The target was a NIPSNAP domain-containing protein from Tumebacillus, or possibly a single domain of it.

Target sequence: MAVRGFFEYRIEDGKREDYIQLIAKLRAKRTQAGLENYSVSESIDQKNLVVETFLAPSMEEYRDVEAKLLKDPETVELLQTLDTYIVGGLARKRSGFLPN

The site spanned a helical stretch from M59 to T84, the segment from I86 to K93, and strand residues including F7, S95 and F97. It mixed hydrophobic side chains, such as L70 and L90, with charged ones, such as R63, E66 and D83.

Starting sequence of the 94-residue minibinder: NQEINNIVKEVEDLAFQEFEGDTEFPSKSAAEQAHIRNKRIKRLKKLLKQLKRQLRILKRIGPGSKEVREDLKQVKGFIAIAKILIRSLKRALQ

Each round applied substitutions to the reference, meaning the best binder so far, and compared the variant with it. All structures and outcomes here were predicted by computer, and none was tested in an experiment.

## Round 1: D13→Q/F19→T

These substitutions removed a charge and an aromatic ring from the binder's first helix. The starting design could not be placed reliably on the target, so its contacts were unknown. Predicted affinity fell, and the start remained the reference. The variant's placement was also uncertain. Losing a large hydrophobic side chain may have mattered, but the two effects could not be separated.

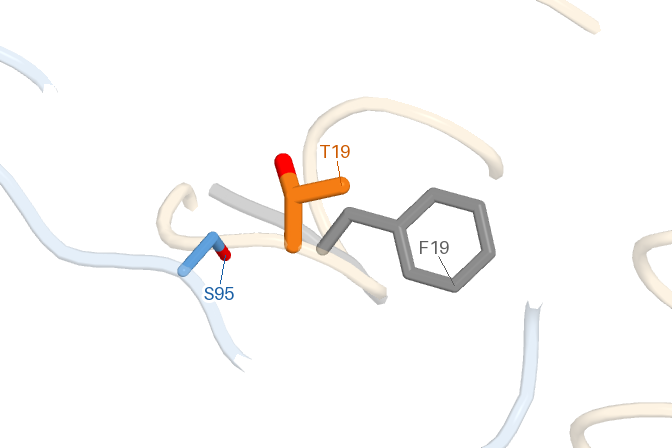
Binder F19→T near target S95, with the old binder laid onto the new pose, the old side chain gray, the new one orange and the target residue blue. Dashes in these pictures mark polar contacts in a single prediction; some don't hold up in repeat predictions, and the text doesn't count them.

## Round 2: E18→D/K73→F

An acidic side chain in binder helix 1 was shortened, and a lysine in helix 4 became aromatic. Computed binding went down, so both substitutions were dropped. There were no dependable contacts to explain why.

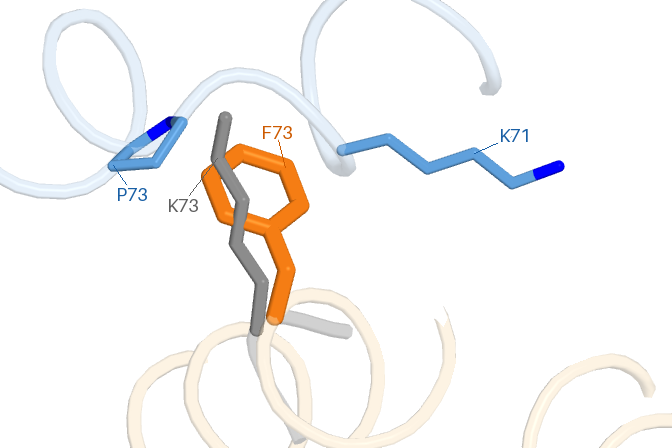
Binder K73→F with target K71 and P73.

## Round 3: F16→S

A small, polar serine replaced a phenylalanine in binder helix 1. This reduced predicted binding, and F16 stayed. Although the binding geometry was unresolved, the lone substitution suggested that bulk or hydrophobicity was useful here.

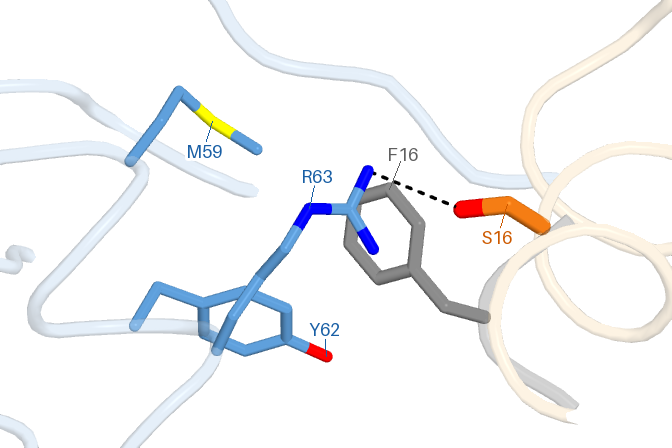
Binder F16→S with target M59, Y62 and R63.

## Round 4: I84→M/A92→L

In binder helix 4, a branched isoleucine became a flexible methionine and an alanine grew to leucine. Predicted binding was essentially unchanged, and the pair was not kept. The model still offered no trustworthy arrangement of the complex.

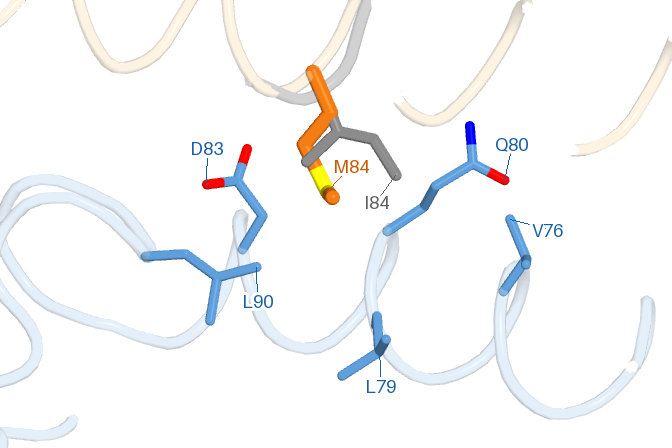
Binder I84→M with target V76, L79, Q80, D83 and L90.

## Round 5: I84→V/R91→G

The same isoleucine was trimmed to valine, while the binder's R91 lost its side chain. Predicted affinity fell, leaving the reference as it was. Glycine tends to destabilize helices and may have contributed, but no reliable structure showed which substitution was responsible.

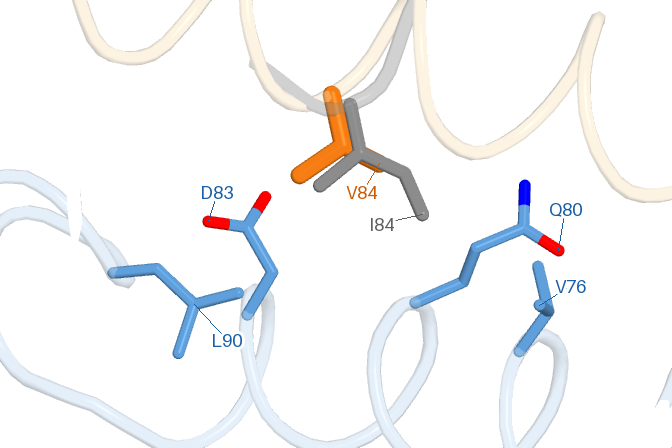
Binder I84→V with target V76, Q80, D83 and L90.

## Round 6: E20→N/P26→A

A glutamate in the loop after binder helix 1 became a shorter, neutral asparagine, and a proline in helix 2 became alanine. Computed binding went up, and both substitutions entered the reference.

The binder now had a well-defined position. Its N20 lay against target Y62 and hydrogen-bonded to it, with a backbone hydrogen bond to target S95 as well. Removing a negative charge near target E66 may have helped. Binder A26 made no lasting contact, but replacing proline could have steadied the helix, so neither substitution could take sole credit.

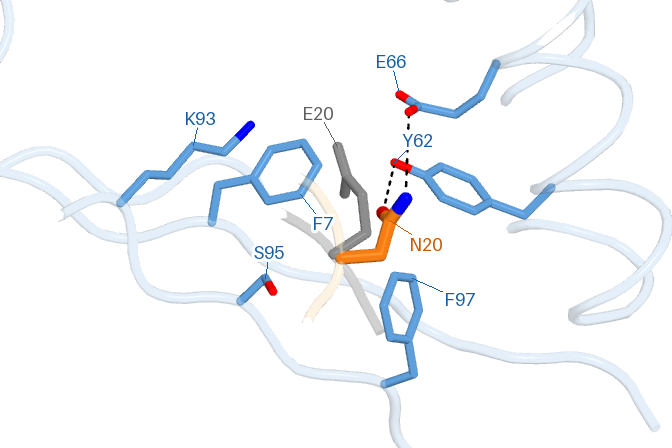
Binder E20→N with target F7, Y62, E66, K93, S95 and F97.

## Round 7: F19→L/F78→L

Leucine replaced binder F19, which rested on target L90, and binder F78, which only grazed target L70 and K71. Predicted affinity held about level, and the reference was retained. Binder L19 preserved the L90 contact and made a backbone hydrogen bond to target K93, while L78 had no consistent partner. Neither ring seemed essential when a hydrophobic residue took its place.

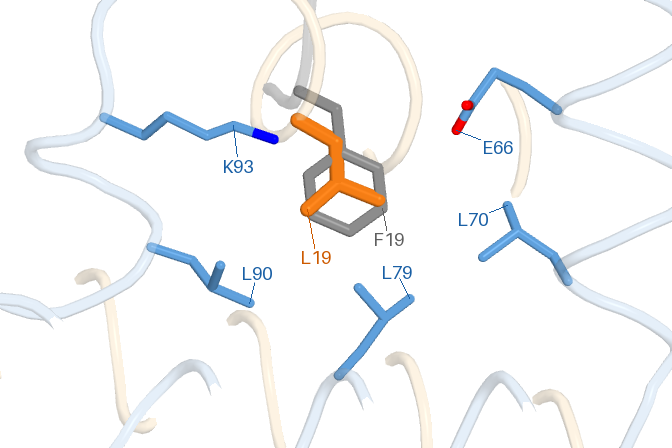
Binder F19→L with target E66, L70, L79, L90 and K93.

## Round 8: N20→Q

The binder's N20, which engaged target Y62 and S95, was lengthened by one methylene group. Predicted binding was reduced, so asparagine stayed. The variant could no longer be positioned with confidence. Since both residues carry an amide, its reach probably mattered.

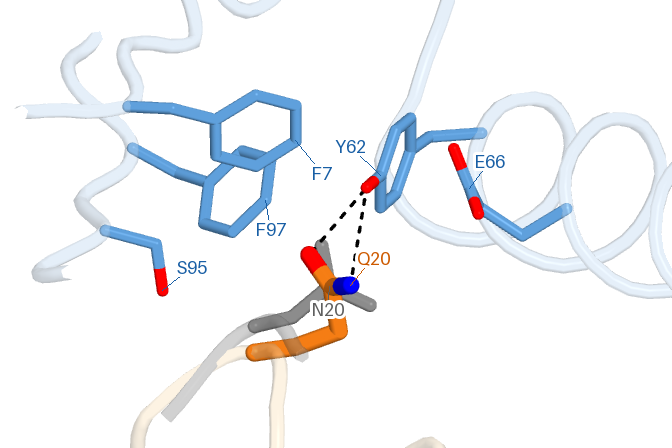
Binder N20→Q with target F7, Y62, E66, S95 and F97.

## Round 9: I81→G/R87→I

In binder helix 4, glycine replaced I81, which sat against target L70 and V76, and isoleucine replaced R87, which formed a salt bridge with target D83. Computed binding went down sharply, and the variant was discarded. It had no dependable placement. Lost hydrophobic packing, a lost charge pair and a glycine within the helix could each have contributed.

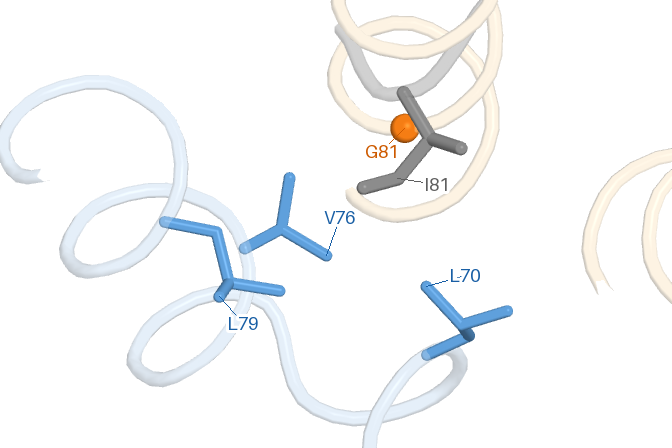
Binder I81→G with target L70, V76 and L79.

## Round 10: E18→V

Valine replaced the binder's E18, which lay near the end of helix 1 and just brushed target A91. Predicted affinity rose substantially, making this variant the reference.

V18 packed against target A91, whose methyl group probably suited a nonpolar neighbor better than a carboxylate. Elsewhere, binder F16 gained contact with target E66, and binder R91 gained a salt bridge with target E12 and a hydrogen bond to the backbone of target I86. The benefit may therefore have included a better seating of the whole binder.

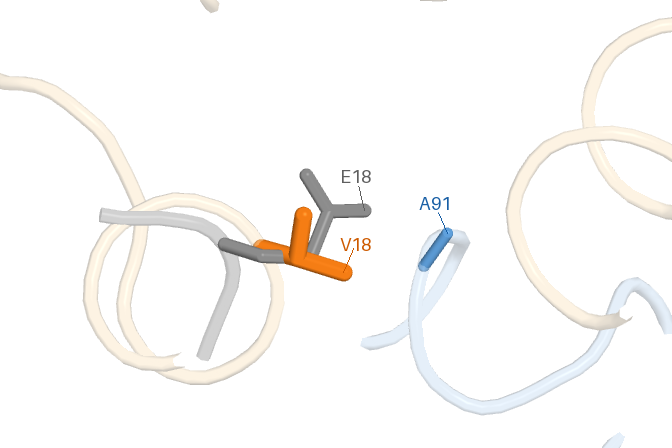
Binder E18→V with target A91.

## Round 11: N20→Q

Glutamine was tried in the updated reference, where binder N20 hydrogen-bonded to target Y62 and E66 and lay against Y62 and F97. Predicted affinity fell again, and N20 was kept.

Q20 retained those hydrogen bonds, packed against target F7, Y62 and E66, and made a backbone hydrogen bond to S95. However, binder F16 lost contact with target E66, as did binder R91 with target G88. The longer side chain apparently fitted locally at a cost to packing elsewhere.

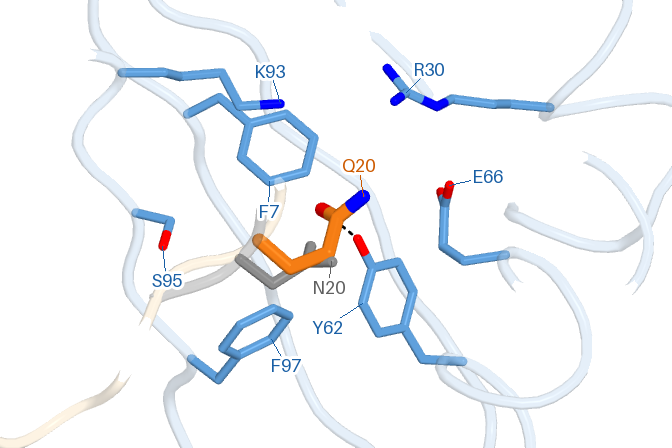
Binder N20→Q with target residues including F7, Y62, E66, S95 and F97.

## Round 12: F19→H/A92→Y

Histidine replaced binder F19, which covered target L90 and made backbone hydrogen bonds to K93 and S95. Tyrosine replaced binder A92, which met target R92 through packing and a backbone hydrogen bond. Predicted binding was greatly reduced, and neither was carried forward.

H19 only skimmed target E66, S95 and F97, and Y92 found no stable contact. Binder F16 and V18 lost their packing against target E66 and A91, respectively, and binder N20 lost its hydrogen bond to target Y62. Histidine may have been too polar, tyrosine too bulky, or both.

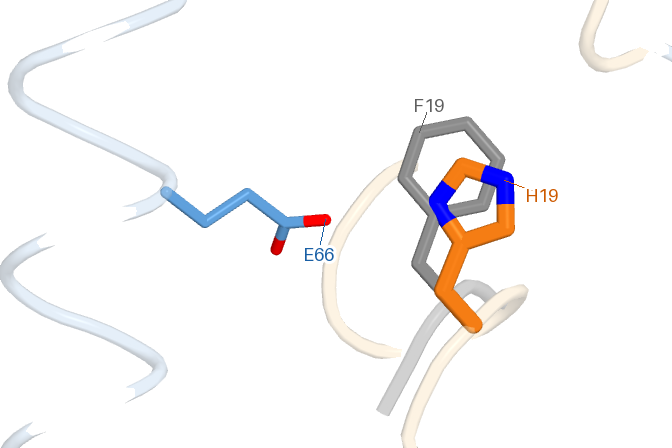
Binder F19→H near target E66, with the old binder laid onto the new pose.

## Round 13: D22→G

The binder's loop residue D22, which had no persistent contact with the target, became glycine. Computed binding went up, and G22 joined the reference.

G22 made a backbone hydrogen bond to target S95. New bonds between backbones also linked binder T23 to target S95 and binder A92 to target G88. Glycine allows conformations that other residues disfavor, which probably let the loop settle against the target's strand.

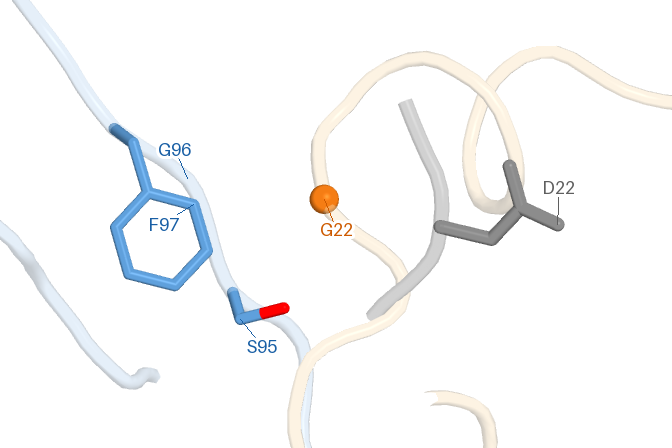
Binder D22→G with target S95, G96 and F97, the old binder laid onto the new pose.

## Round 14: S88→F

Phenylalanine replaced S88 in binder helix 4, a serine that hydrogen-bonded to target D83 and the backbone of L90 and A91. Predicted affinity scarcely moved, so serine stayed.

The ring packed against target Q80, D83 and L90, and binder A15, F19 and R91 gained contacts with target L70, L79 and G89, respectively. Meanwhile, binder I81 lost target V76, and binder R91 lost its salt bridge to target E12 and its hydrogen bond to the D83 backbone. The gains and losses appeared to cancel.

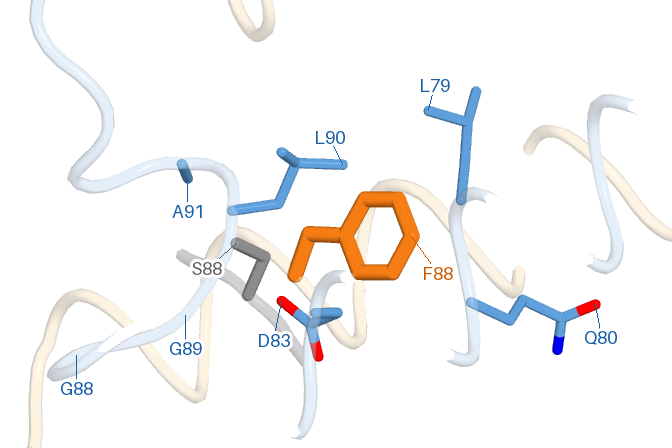
Binder S88→F with target residues including L79, Q80, D83, L90 and A91.

## Round 15: F78→Y/I84→L

In binder helix 4, F78, which leaned on target K71, gained a hydroxyl, and I84, which leaned on target Q80, became leucine. Predicted binding improved, and both were carried forward.

L84 nestled among target L79, Q80, D83 and L90, whereas Y78 made only glancing contact with target A67, L70 and K71. Binder R91 and A92 lost their packing against target G88 and R92, respectively. Leucine branches farther from the backbone than isoleucine and may have filled this patch better, although it was never tested apart from Y78.

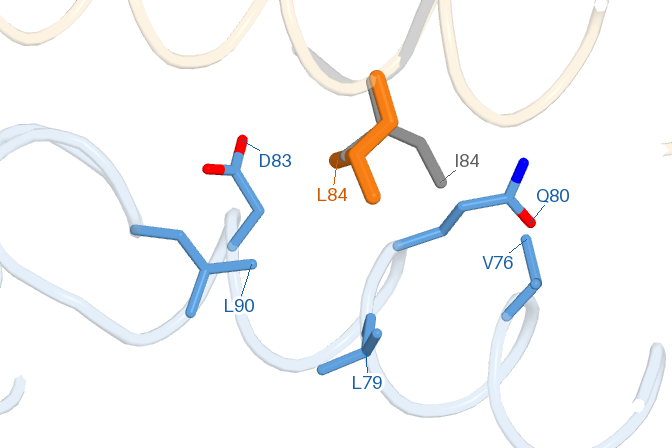
Binder I84→L with target V76, L79, Q80, D83 and L90.

## Round 16: L72→I

The binder's L72, in helix 4 and without a regular target partner, was exchanged for its isomer. Computed binding stayed about the same, and the reference stood. I72 was also off the interface, which likely explained the indifference.

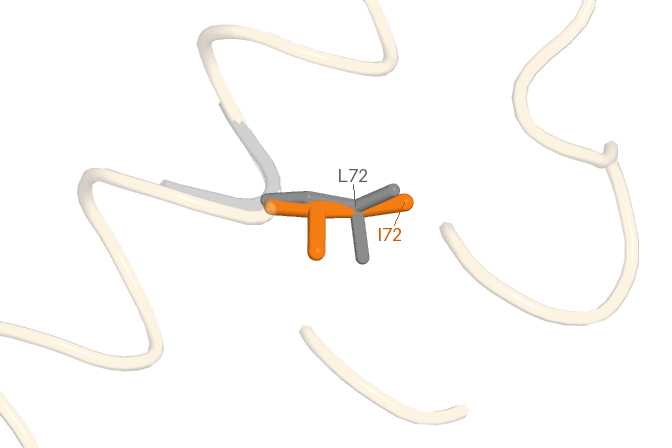
Binder L72→I, with no target residue close enough to draw.

## Round 17: F16→W

Tryptophan replaced binder F16, which lay across target Y62, R63 and E66. Predicted binding was effectively unchanged, and phenylalanine was retained. W16 kept those partners and also reached target M59. Together with the decline for serine in round 3, this suggested that a large side chain was useful but that phenylalanine was large enough.

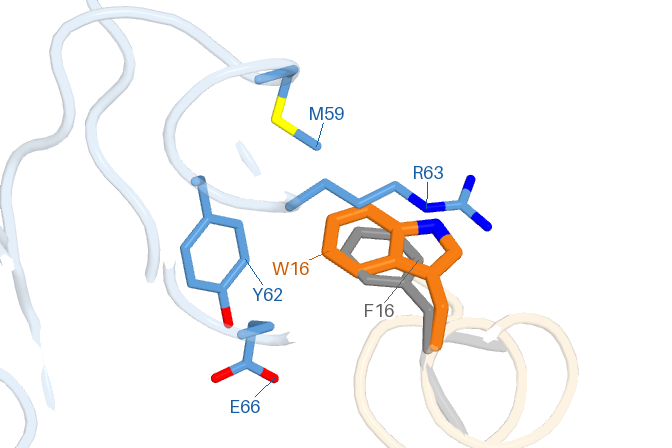
Binder F16→W with target M59, Y62, R63 and E66.

## The resulting design

The best design was the reference from round 15, carrying E18→V/E20→N/D22→G/P26→A/F78→Y/I84→L. Its predicted affinity was far above that of the start, and its interface was modelled with confidence.

Final sequence: NQEINNIVKEVEDLAFQVFNGGTEFASKSAAEQAHIRNKRIKRLKKLLKQLKRQLRILKRIGPGSKEVREDLKQVKGYIAIAKLLIRSLKRALQ

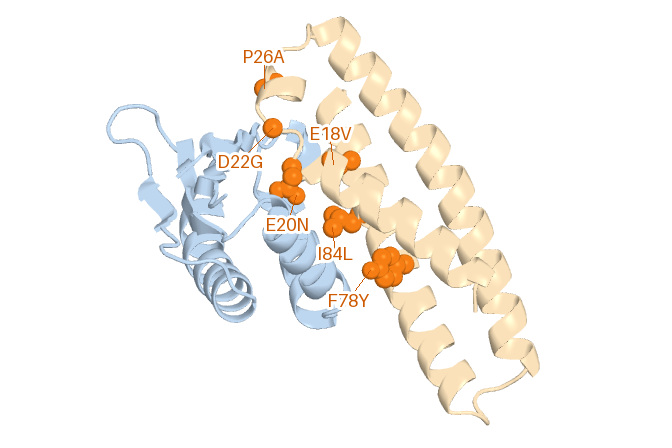
The whole final complex, with the target pale blue, the binder pale orange and side chains that differ from the start as orange spheres.

The predictions favored a binder that covered the target's hydrophobic patches with helices 1 and 4. In helix 1, this meant an aromatic residue at 16 against target Y62, R63 and E66, valine at 18 against target A91, and phenylalanine or leucine at 19 against target L90. In helix 4, it meant I81 against target L70 and V76, and probably leucine at 84 against target L79 and L90.

Polar contacts completed the favored interface. The binder's loop did best with asparagine at 20, bonding to target Y62 and E66, and glycine at 22, beside target S95. Binder R87, S88 and R91 converged on target D83, and R91 also paired with target E12. The binder's own E12 and D13 formed salt bridges with target K71 and R63, respectively, though these were not tested individually.

The predictions disfavored serine at binder position 16, an acidic residue at 18 and glutamine at 20. Paired substitutions argued, less directly, against polar residues at 19, glycine at 81 or 91, loss of the arginine at 87 and tyrosine at 92. Extra aromatic bulk at 16 or 88 added packing without raising predicted affinity.